Biochemist: What is the target, and where on it does the binder sit?

Structural biologist: It is a YigZ family protein from a Clostridiales bacterium. The site spans helices and nearby loops, with glycines and small nonpolar side chains set among arginines and lysines. All structures and outcomes here are computed predictions, with no experimental confirmation.

Biochemist: The target sequence is: MEFAKTNEIVEKKSKFLGFLLECEDEETIKKALECLKKEHKKANHICWAGRMKSPFFEKAVDDGEPSGTAGRPILGVMQKKDKQNACIFVVRYFGGIKLGAGGLVRAYAKVAADLLQ

The starting design, a 65-residue minibinder, is: MSEEFQRNLAEFKAVLKNGAGPTDEEAKEAFDKVMDVPDDEDFSPEQKAAIELYMNSPFFDELIA

Computed backbone of the complex, before any changes:
């Protein structure tokens, strides 16, 4: 699976690994998610958001993070930067220090924003 | 919702409206107070709305610039 861009940030010892996929169908998203699950079997969360124009698709997935703290911030960044026909995945390894819900919103937004520079 | 939560929510909304006064740190602190719930994996509708307000604020725009 080829990602257009990847990055990493660290917040309170948690690692957030970002993966930008340029894609035009949901099947490609599903294949990428399966790849990431195999590569990152010990990850605590694999959160994501996707936007496609034709046919219209928007989805945000928190994957065990508190509802609204991961997928929605990723999607929000994609919307503000007008990024379409793409999916952003963020793989998180918990570092032992809780960020709180506000910290999660900011961390997921930062990873997504950096991918879309 | 408790009186403390309602005060925290009101403070957060006031911080978001006062564009020239609050620092980024004041906005983070106000938001974090609204979102601070022990061992709760689901947020109230008011807390989910607070996430949307924060994401539509100039402080979020600065964060992601």
């Amino acid at each position: 699976m080829e990602f257009a861009k990847t990055n990493e940030i660290v917040e309170k010892k948690s690692k957030f690994l970002g993966f930008l996929l340029e894609c035009e169908d949901e099947e490609t998203i599903k294949k990428a998610l399966e790849c990431l699950k195999k590569e990152h079997k010990k990850a605590n969360h694999i959160c994501w958001a996707g936007r496609m124009k034709s046919p219209f698709f928007e989805k945000a997935v928190d994957d065990g993070e508190p509802s609204g703290t991961a997928g929605r911030p990723i999607l929000g960044v994609m919307q503000k930067k007008d990024k379409q026909n793409a999916c952003i995945f963020v793989v998180r390894y918990f570092g032992g220090i809780k960020l709180g819900a506000g910290g999660l919103v900011r961390a997921y937004a930062k990873v997504a924003a950096d991918l879309l520079q | 919702m408790s009186e403390e939560f309602q005060r925290n929510l009101a403070e957060f909304k006031a911080v978001l409206k006062n564009g020239a006064g609050p620092t980024d740190e004041e906005a983070k602190e106000a938001f974090d107070k609204v979102m601070d719930v022990p061992d709760d994996e689901d947020f109230s509708p008011e807390q989910k709305a607070a996430i949307e307000l924060y994401m539509n604020s100039p402080f979020f725009d600065e964060l992601i610039a």

With that as the running best, what does the edit M55F do?

Structural biologist: Met55, in the binder's third helix, rests against the target's Arg72 and Pro73, and its backbone hydrogen-bonds to target Lys80. Phenylalanine is predicted to diminish binding. It keeps those contacts and reaches target Val105, but the binder's Met35, Ile51 and Phe60 lose touch with the target's Ala101, Gly68 and Val77, respectively. The rigid ring may push the surrounding interface out of position.

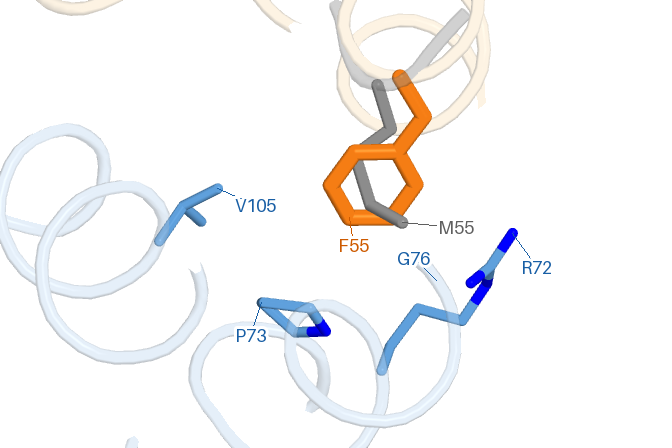
M55F beside target Arg72, Pro73 and Val105, with the old side chain gray, the new one orange and target residues blue. The close-ups each come from a single predicted structure, whose polar contacts are dashed; the discussion ignores those that don't recur across predictions.

Biochemist: What about D32L?

Structural biologist: Asp32, in the binder's second helix, forms a salt bridge with target Arg106. Predicted binding diminishes with this edit. Leucine touches target Gly102 instead, and other contacts rearrange, with binder Tyr54 gaining a hydrogen bond to that arginine. The new contacts apparently cannot make up for the lost charge pair.

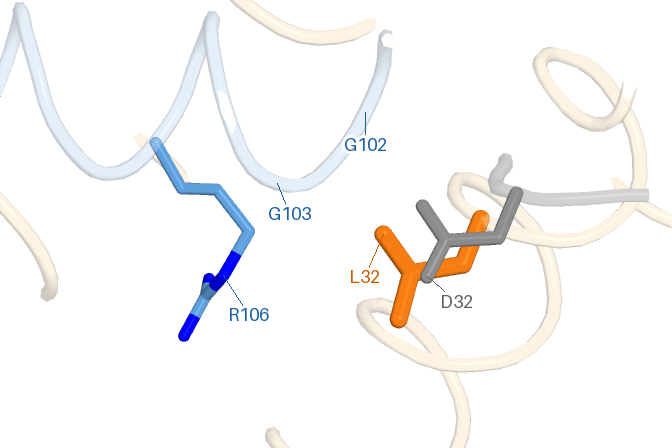
D32L with target Gly102, Gly103 and Arg106.

Biochemist: How does M55T fare?

Structural biologist: This replaces the methionine lying against target Arg72 and Pro73, and it is predicted to diminish binding. Threonine only grazes target Lys80 and Val105, and the backbone hydrogen bond to Lys80 disappears. Its short, branched side chain probably cannot span the gap that methionine fills.

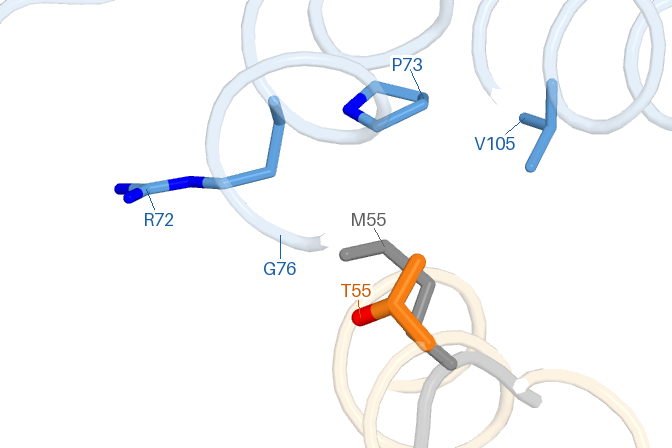
M55T with target Arg72, Pro73, Gly76 and Val105.

Biochemist: And K48L, in the same helix?

Structural biologist: The binder's Lys48 makes only glancing contact with target Ser67. Predicted binding stays about the same, so the edit is not kept. Leucine brushes that serine just as lightly, suggesting that little depends on the charge here.

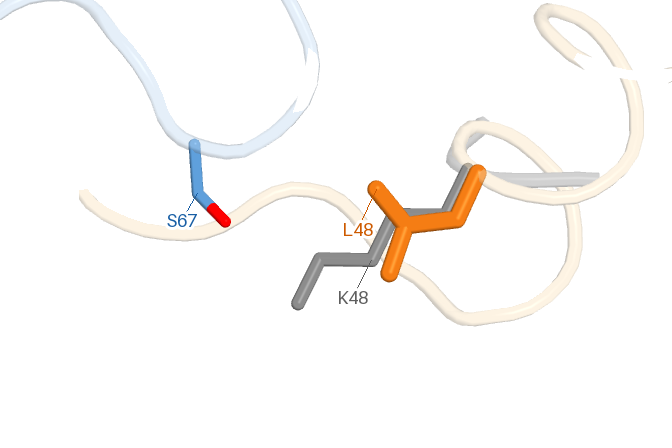
K48L near target Ser67.

Biochemist: What happens with I51F?

Structural biologist: Ile51, also in the binder's third helix, sits against target Gly68. The edit is predicted to diminish binding. The ring reaches target Arg72, Pro73 and Val105, while the binder's Met35, Phe43 and Tyr54 lose their respective contacts with target Ala101, Pro66 and Val105. The extra bulk seems to gain its contacts at its neighbours' expense.

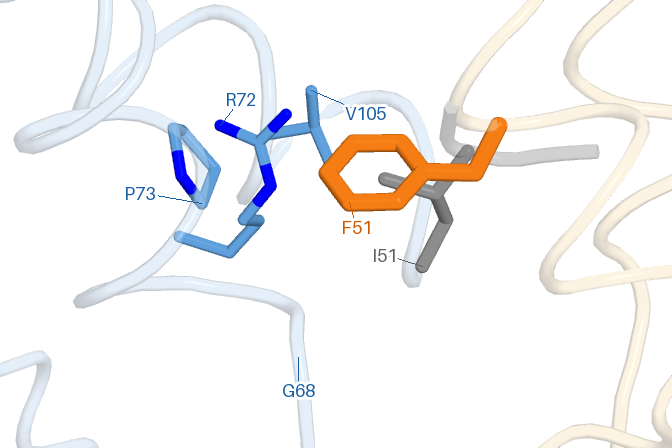
I51F among target Gly68, Arg72, Pro73 and Val105.

Biochemist: What does N56S do?

Structural biologist: Asn56, in the binder's third helix, just skims target Lys80. Serine leaves predicted binding essentially unchanged and is not carried forward. It skims the same lysine, so either small polar residue seems adequate at this edge.

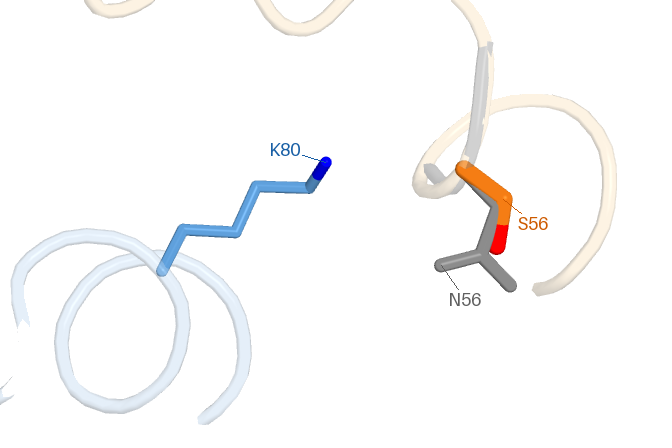
N56S near target Lys80.

Biochemist: How about F31E?

Structural biologist: Phe31, in the binder's second helix, lays its ring against target Gly102 and Val105. Glutamate is predicted to diminish binding sharply. It trades those contacts for a salt bridge with target Arg106, while binder Tyr54 loses contact with that arginine and binder Met55 loses its backbone hydrogen bond to target Lys80. Glycine leaves backbone exposed for a flat ring to cover, and a charge pair is probably a poor substitute for that cover.

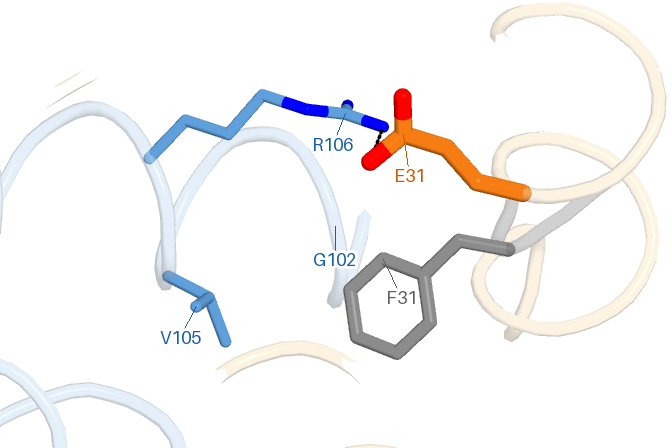
F31E with target Gly102, Val105 and Arg106.

Biochemist: And M35L, a turn further along?

Structural biologist: The binder's Met35 touches target Ala101. This variant is expected to bind about as well as the running best, and methionine stays. Leucine keeps the alanine contact, although binder Ile51 slips away from target Gly68. Either nonpolar side chain appears able to cover this spot.

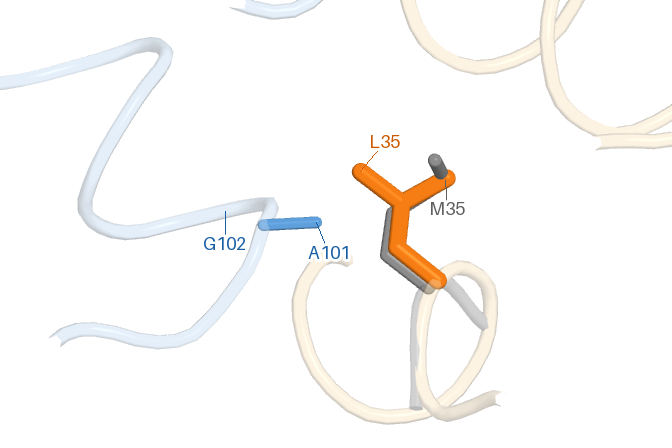
M35L beside target Ala101 and Gly102.

Biochemist: What comes of K28Q?

Structural biologist: Lys28, in the binder's second helix, lies alongside target Arg106. There is little change in predicted binding, so the edit is dropped. Glutamine holds the same contact, while binder Ile51 loses target Gly68. Removing a positive charge beside an arginine might seem helpful, but it brings no evident benefit here.

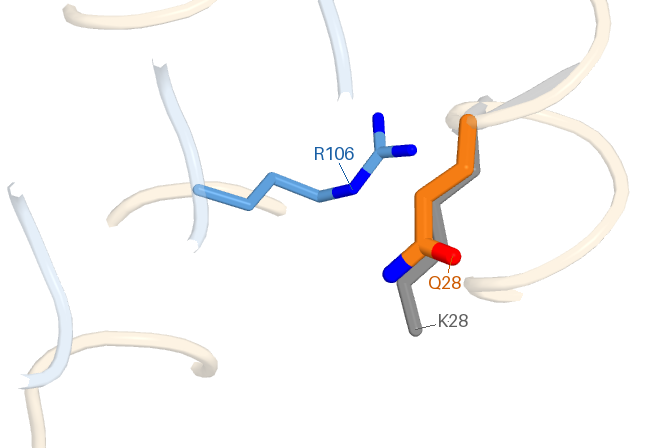
K28Q beside target Arg106.

Biochemist: What does the charge reversal E41R do?

Structural biologist: Glu41, in the loop between the binder's second and third helices, has no lasting contact with the target. Predicted binding holds about level, and glutamate is retained. Arginine's backbone forms a hydrogen bond with the backbone of target Ser67, but that bond apparently adds little.

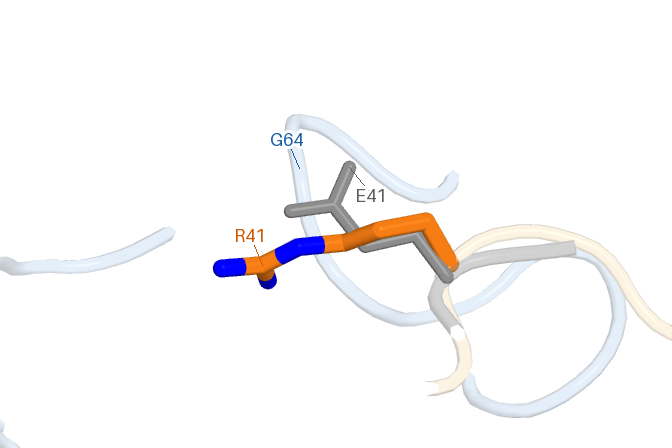
E41R near target Gly64.

Biochemist: And D39P, in that loop?

Structural biologist: The binder's Asp39 lightly brushes target Lys98. Proline makes no appreciable difference to predicted binding and is not adopted. It has no persistent target contact, which suggests that the light touch contributes little in this design.

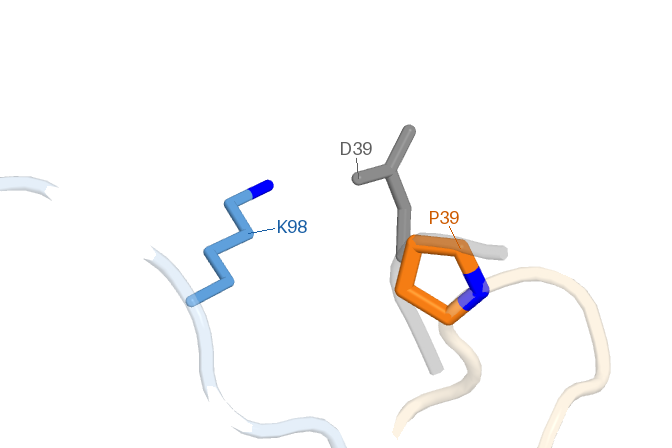
D39P near target Lys98.

Biochemist: How does F31I compare with the running best?

Structural biologist: It replaces the binder's ring over target Gly102 and Val105, and predicted binding diminishes greatly. Isoleucine merely grazes target Arg106, and the binder's Phe43 and Ile51 lose target Pro66 and Gly68, respectively. Taken with the glutamate variant, this suggests that being nonpolar is not enough: the ring's reach and flat shape probably matter.

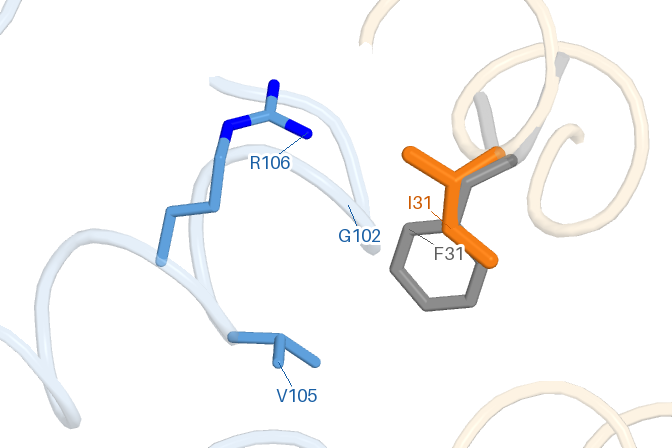
F31I with target Gly102, Val105 and Arg106.

Biochemist: What about F60Q?

Structural biologist: Phe60, in the binder's fourth helix, nestles among target Val77, Lys80 and Ala109. Glutamine is predicted to diminish binding by a large margin. It makes only faint contact with target Lys80 and Arg106, and binder Met55 shifts from target Arg72 toward Val105. A smaller, polar amide likely leaves this nonpolar patch poorly covered.

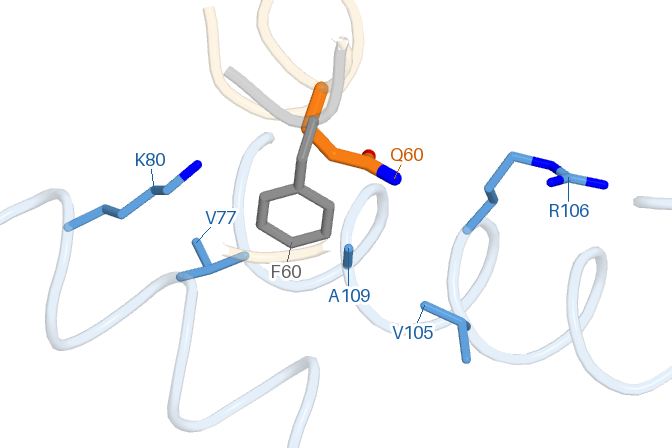
F60Q among target Val77, Lys80, Arg106 and Ala109.

Biochemist: What happens with E41G?

Structural biologist: The binder's Glu41 has no stable partner on the target, and with glycine, predicted binding is much the same. Glycine finds no partner either, though binder Phe43 gains contact with target Ser67 and binder Met55 with target Gly76. The edit is not kept. With arginine and glycine both tolerated, this side chain seems to matter little.

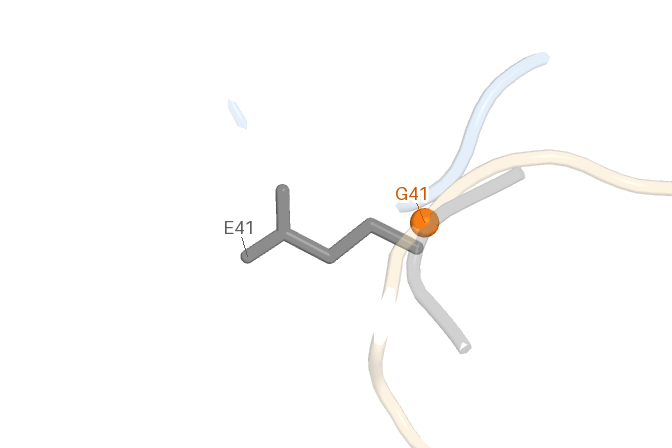
E41G, with no target residue close enough to draw.

Biochemist: And L16V?

Structural biologist: Leu16 lies in the binder's first helix and makes no sustained contact with the target. The edit is predicted to boost binding, so this variant becomes the running best. Valine makes no sustained contact either, and the interface contacts do not explain the gain. An effect on how the binder's own helices settle is possible, but speculative.

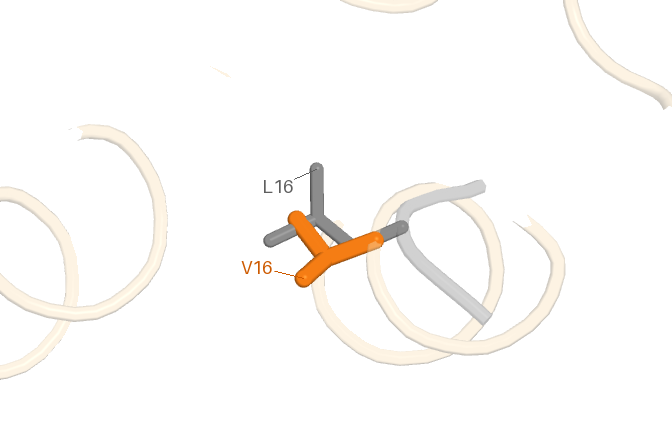
L16V, with no target residue close enough to draw.

Biochemist: With Val16 now in the binder, what does M55W do?

Structural biologist: The binder's Met55 still rests against target Arg72 and Pro73. Tryptophan is predicted to diminish binding severely. It keeps Arg72 and the backbone hydrogen bond to target Lys80, but exchanges Pro73 for target Gly76, and binder Ile51 loses target Gly68. Since phenylalanine and threonine also fall short, the position seems to need a side chain that is long yet slender and flexible.

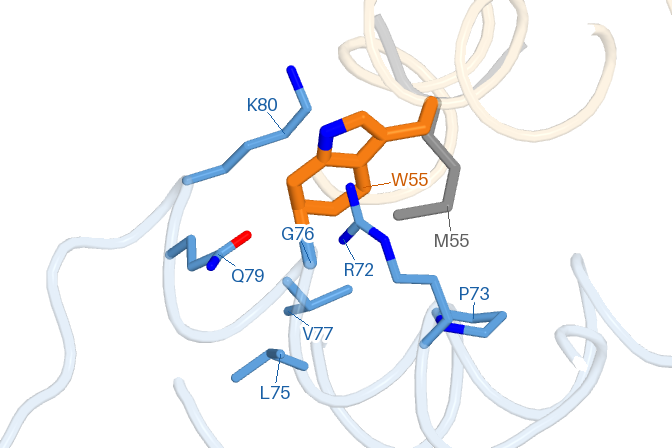
M55W with target Arg72, Pro73, Gly76 and Lys80.

Biochemist: How does D42E fare?

Structural biologist: Asp42, in the binder's loop, has no regular contact with the target in the running best. Predicted binding hardly moves, and aspartate stays. Glutamate carries the same charge on a longer arm but finds no partner, which may be why so little changes.

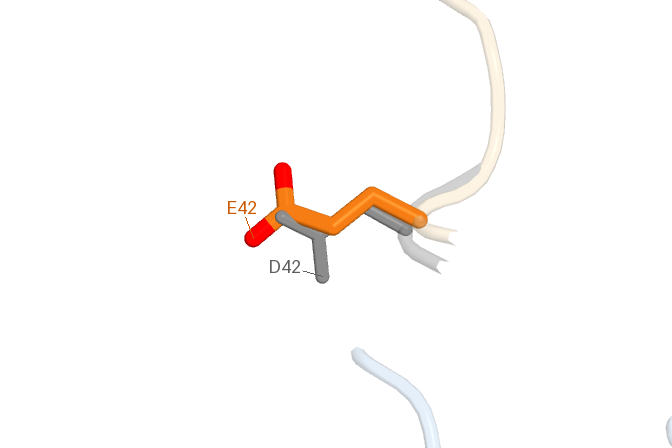
D42E, with no target residue close enough to draw.

Biochemist: What about L63V?

Structural biologist: Leu63, in the binder's fourth helix, leans on target Arg106 and Lys110. Valine diminishes predicted binding and is not kept. It retains Arg106 but loses Lys110. Among other shifts, binder Phe60 loses target Val77, and binder Ile64 loses its backbone hydrogen bond to target Lys81. Valine is shorter and less suited to helices, so it may seat this helix less well.

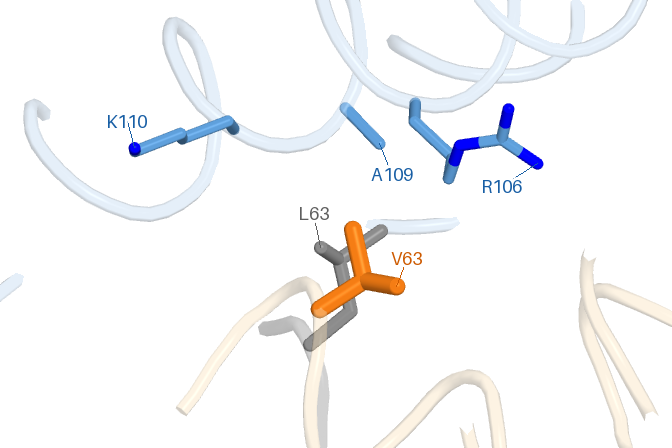
L63V beside target Arg106, Ala109 and Lys110.

Biochemist: And F43L?

Structural biologist: Phe43, in the binder's loop, contacts target Pro66, Thr69 and Ala101. Leucine is predicted to boost binding, making this variant the running best. Of those contacts it keeps only Thr69, but binder Asp42 now settles against target Ser67 and hydrogen-bonds to its backbone, while binder Met35 gains target Gly102. The smaller side chain may let the loop fit more closely.

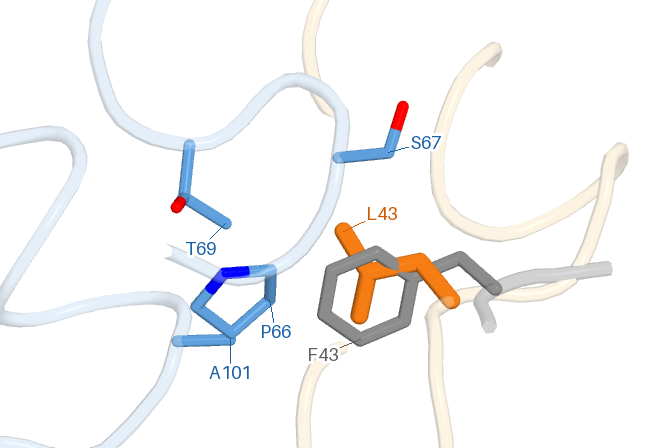
F43L with target Pro66, Ser67, Thr69 and Ala101.

Biochemist: Which design is best overall?

Structural biologist: The one carrying L16V/F43L. Together these edits are predicted to boost binding greatly over the start, and the interface is modelled with confidence.

Its sequence is: MSEEFQRNLAEFKAVVKNGAGPTDEEAKEAFDKVMDVPDDEDLSPEQKAAIELYMNSPFFDELIA

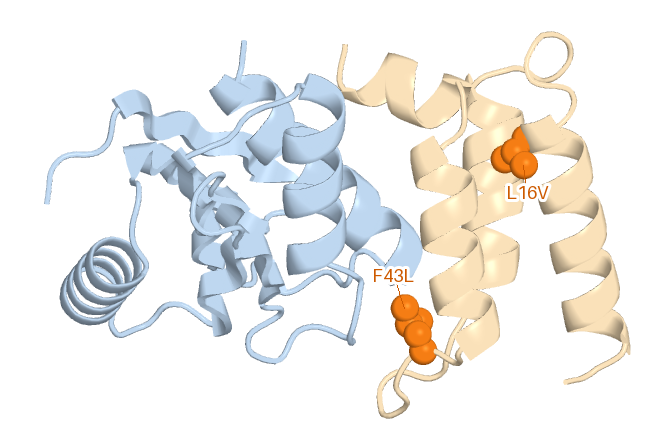
The whole final complex, with the target pale blue, the binder pale orange and the side chains that differ from the start as orange spheres.

Biochemist: So what does this target want from a binder?

Structural biologist: The predictions favor nonpolar side chains closely matched to its surface. The binder's Phe31 supplies a ring over target Gly102 and Val105, and its Phe60 supplies another against target Val77 and Ala109. Binder position 55 favors flexible methionine along target Arg72 and Pro73, and position 63 favors leucine's reach to target Lys110.

An acidic residue at binder position 32 is favored for pairing with target Arg106. The binder's Glu52 and Asp61 also form salt bridges, with target Arg72 and Lys80 respectively, and its Tyr54 and Ile64 add packing, though no variant tests those positions. Leucine is preferred to phenylalanine at binder position 43, and valine to leucine at 16, away from the interface. Binder positions 28, 35, 39, 41, 42, 48 and 56 tolerate the edits tried, without clear gain.

The predictions argue against giving up the binder's rings at 31 and 60, introducing rings at 51 or 55, shortening 55 or 63, or making 32 nonpolar. They favor judging a side chain by how the whole interface fits around it, because its own new contacts can come with losses among its neighbours.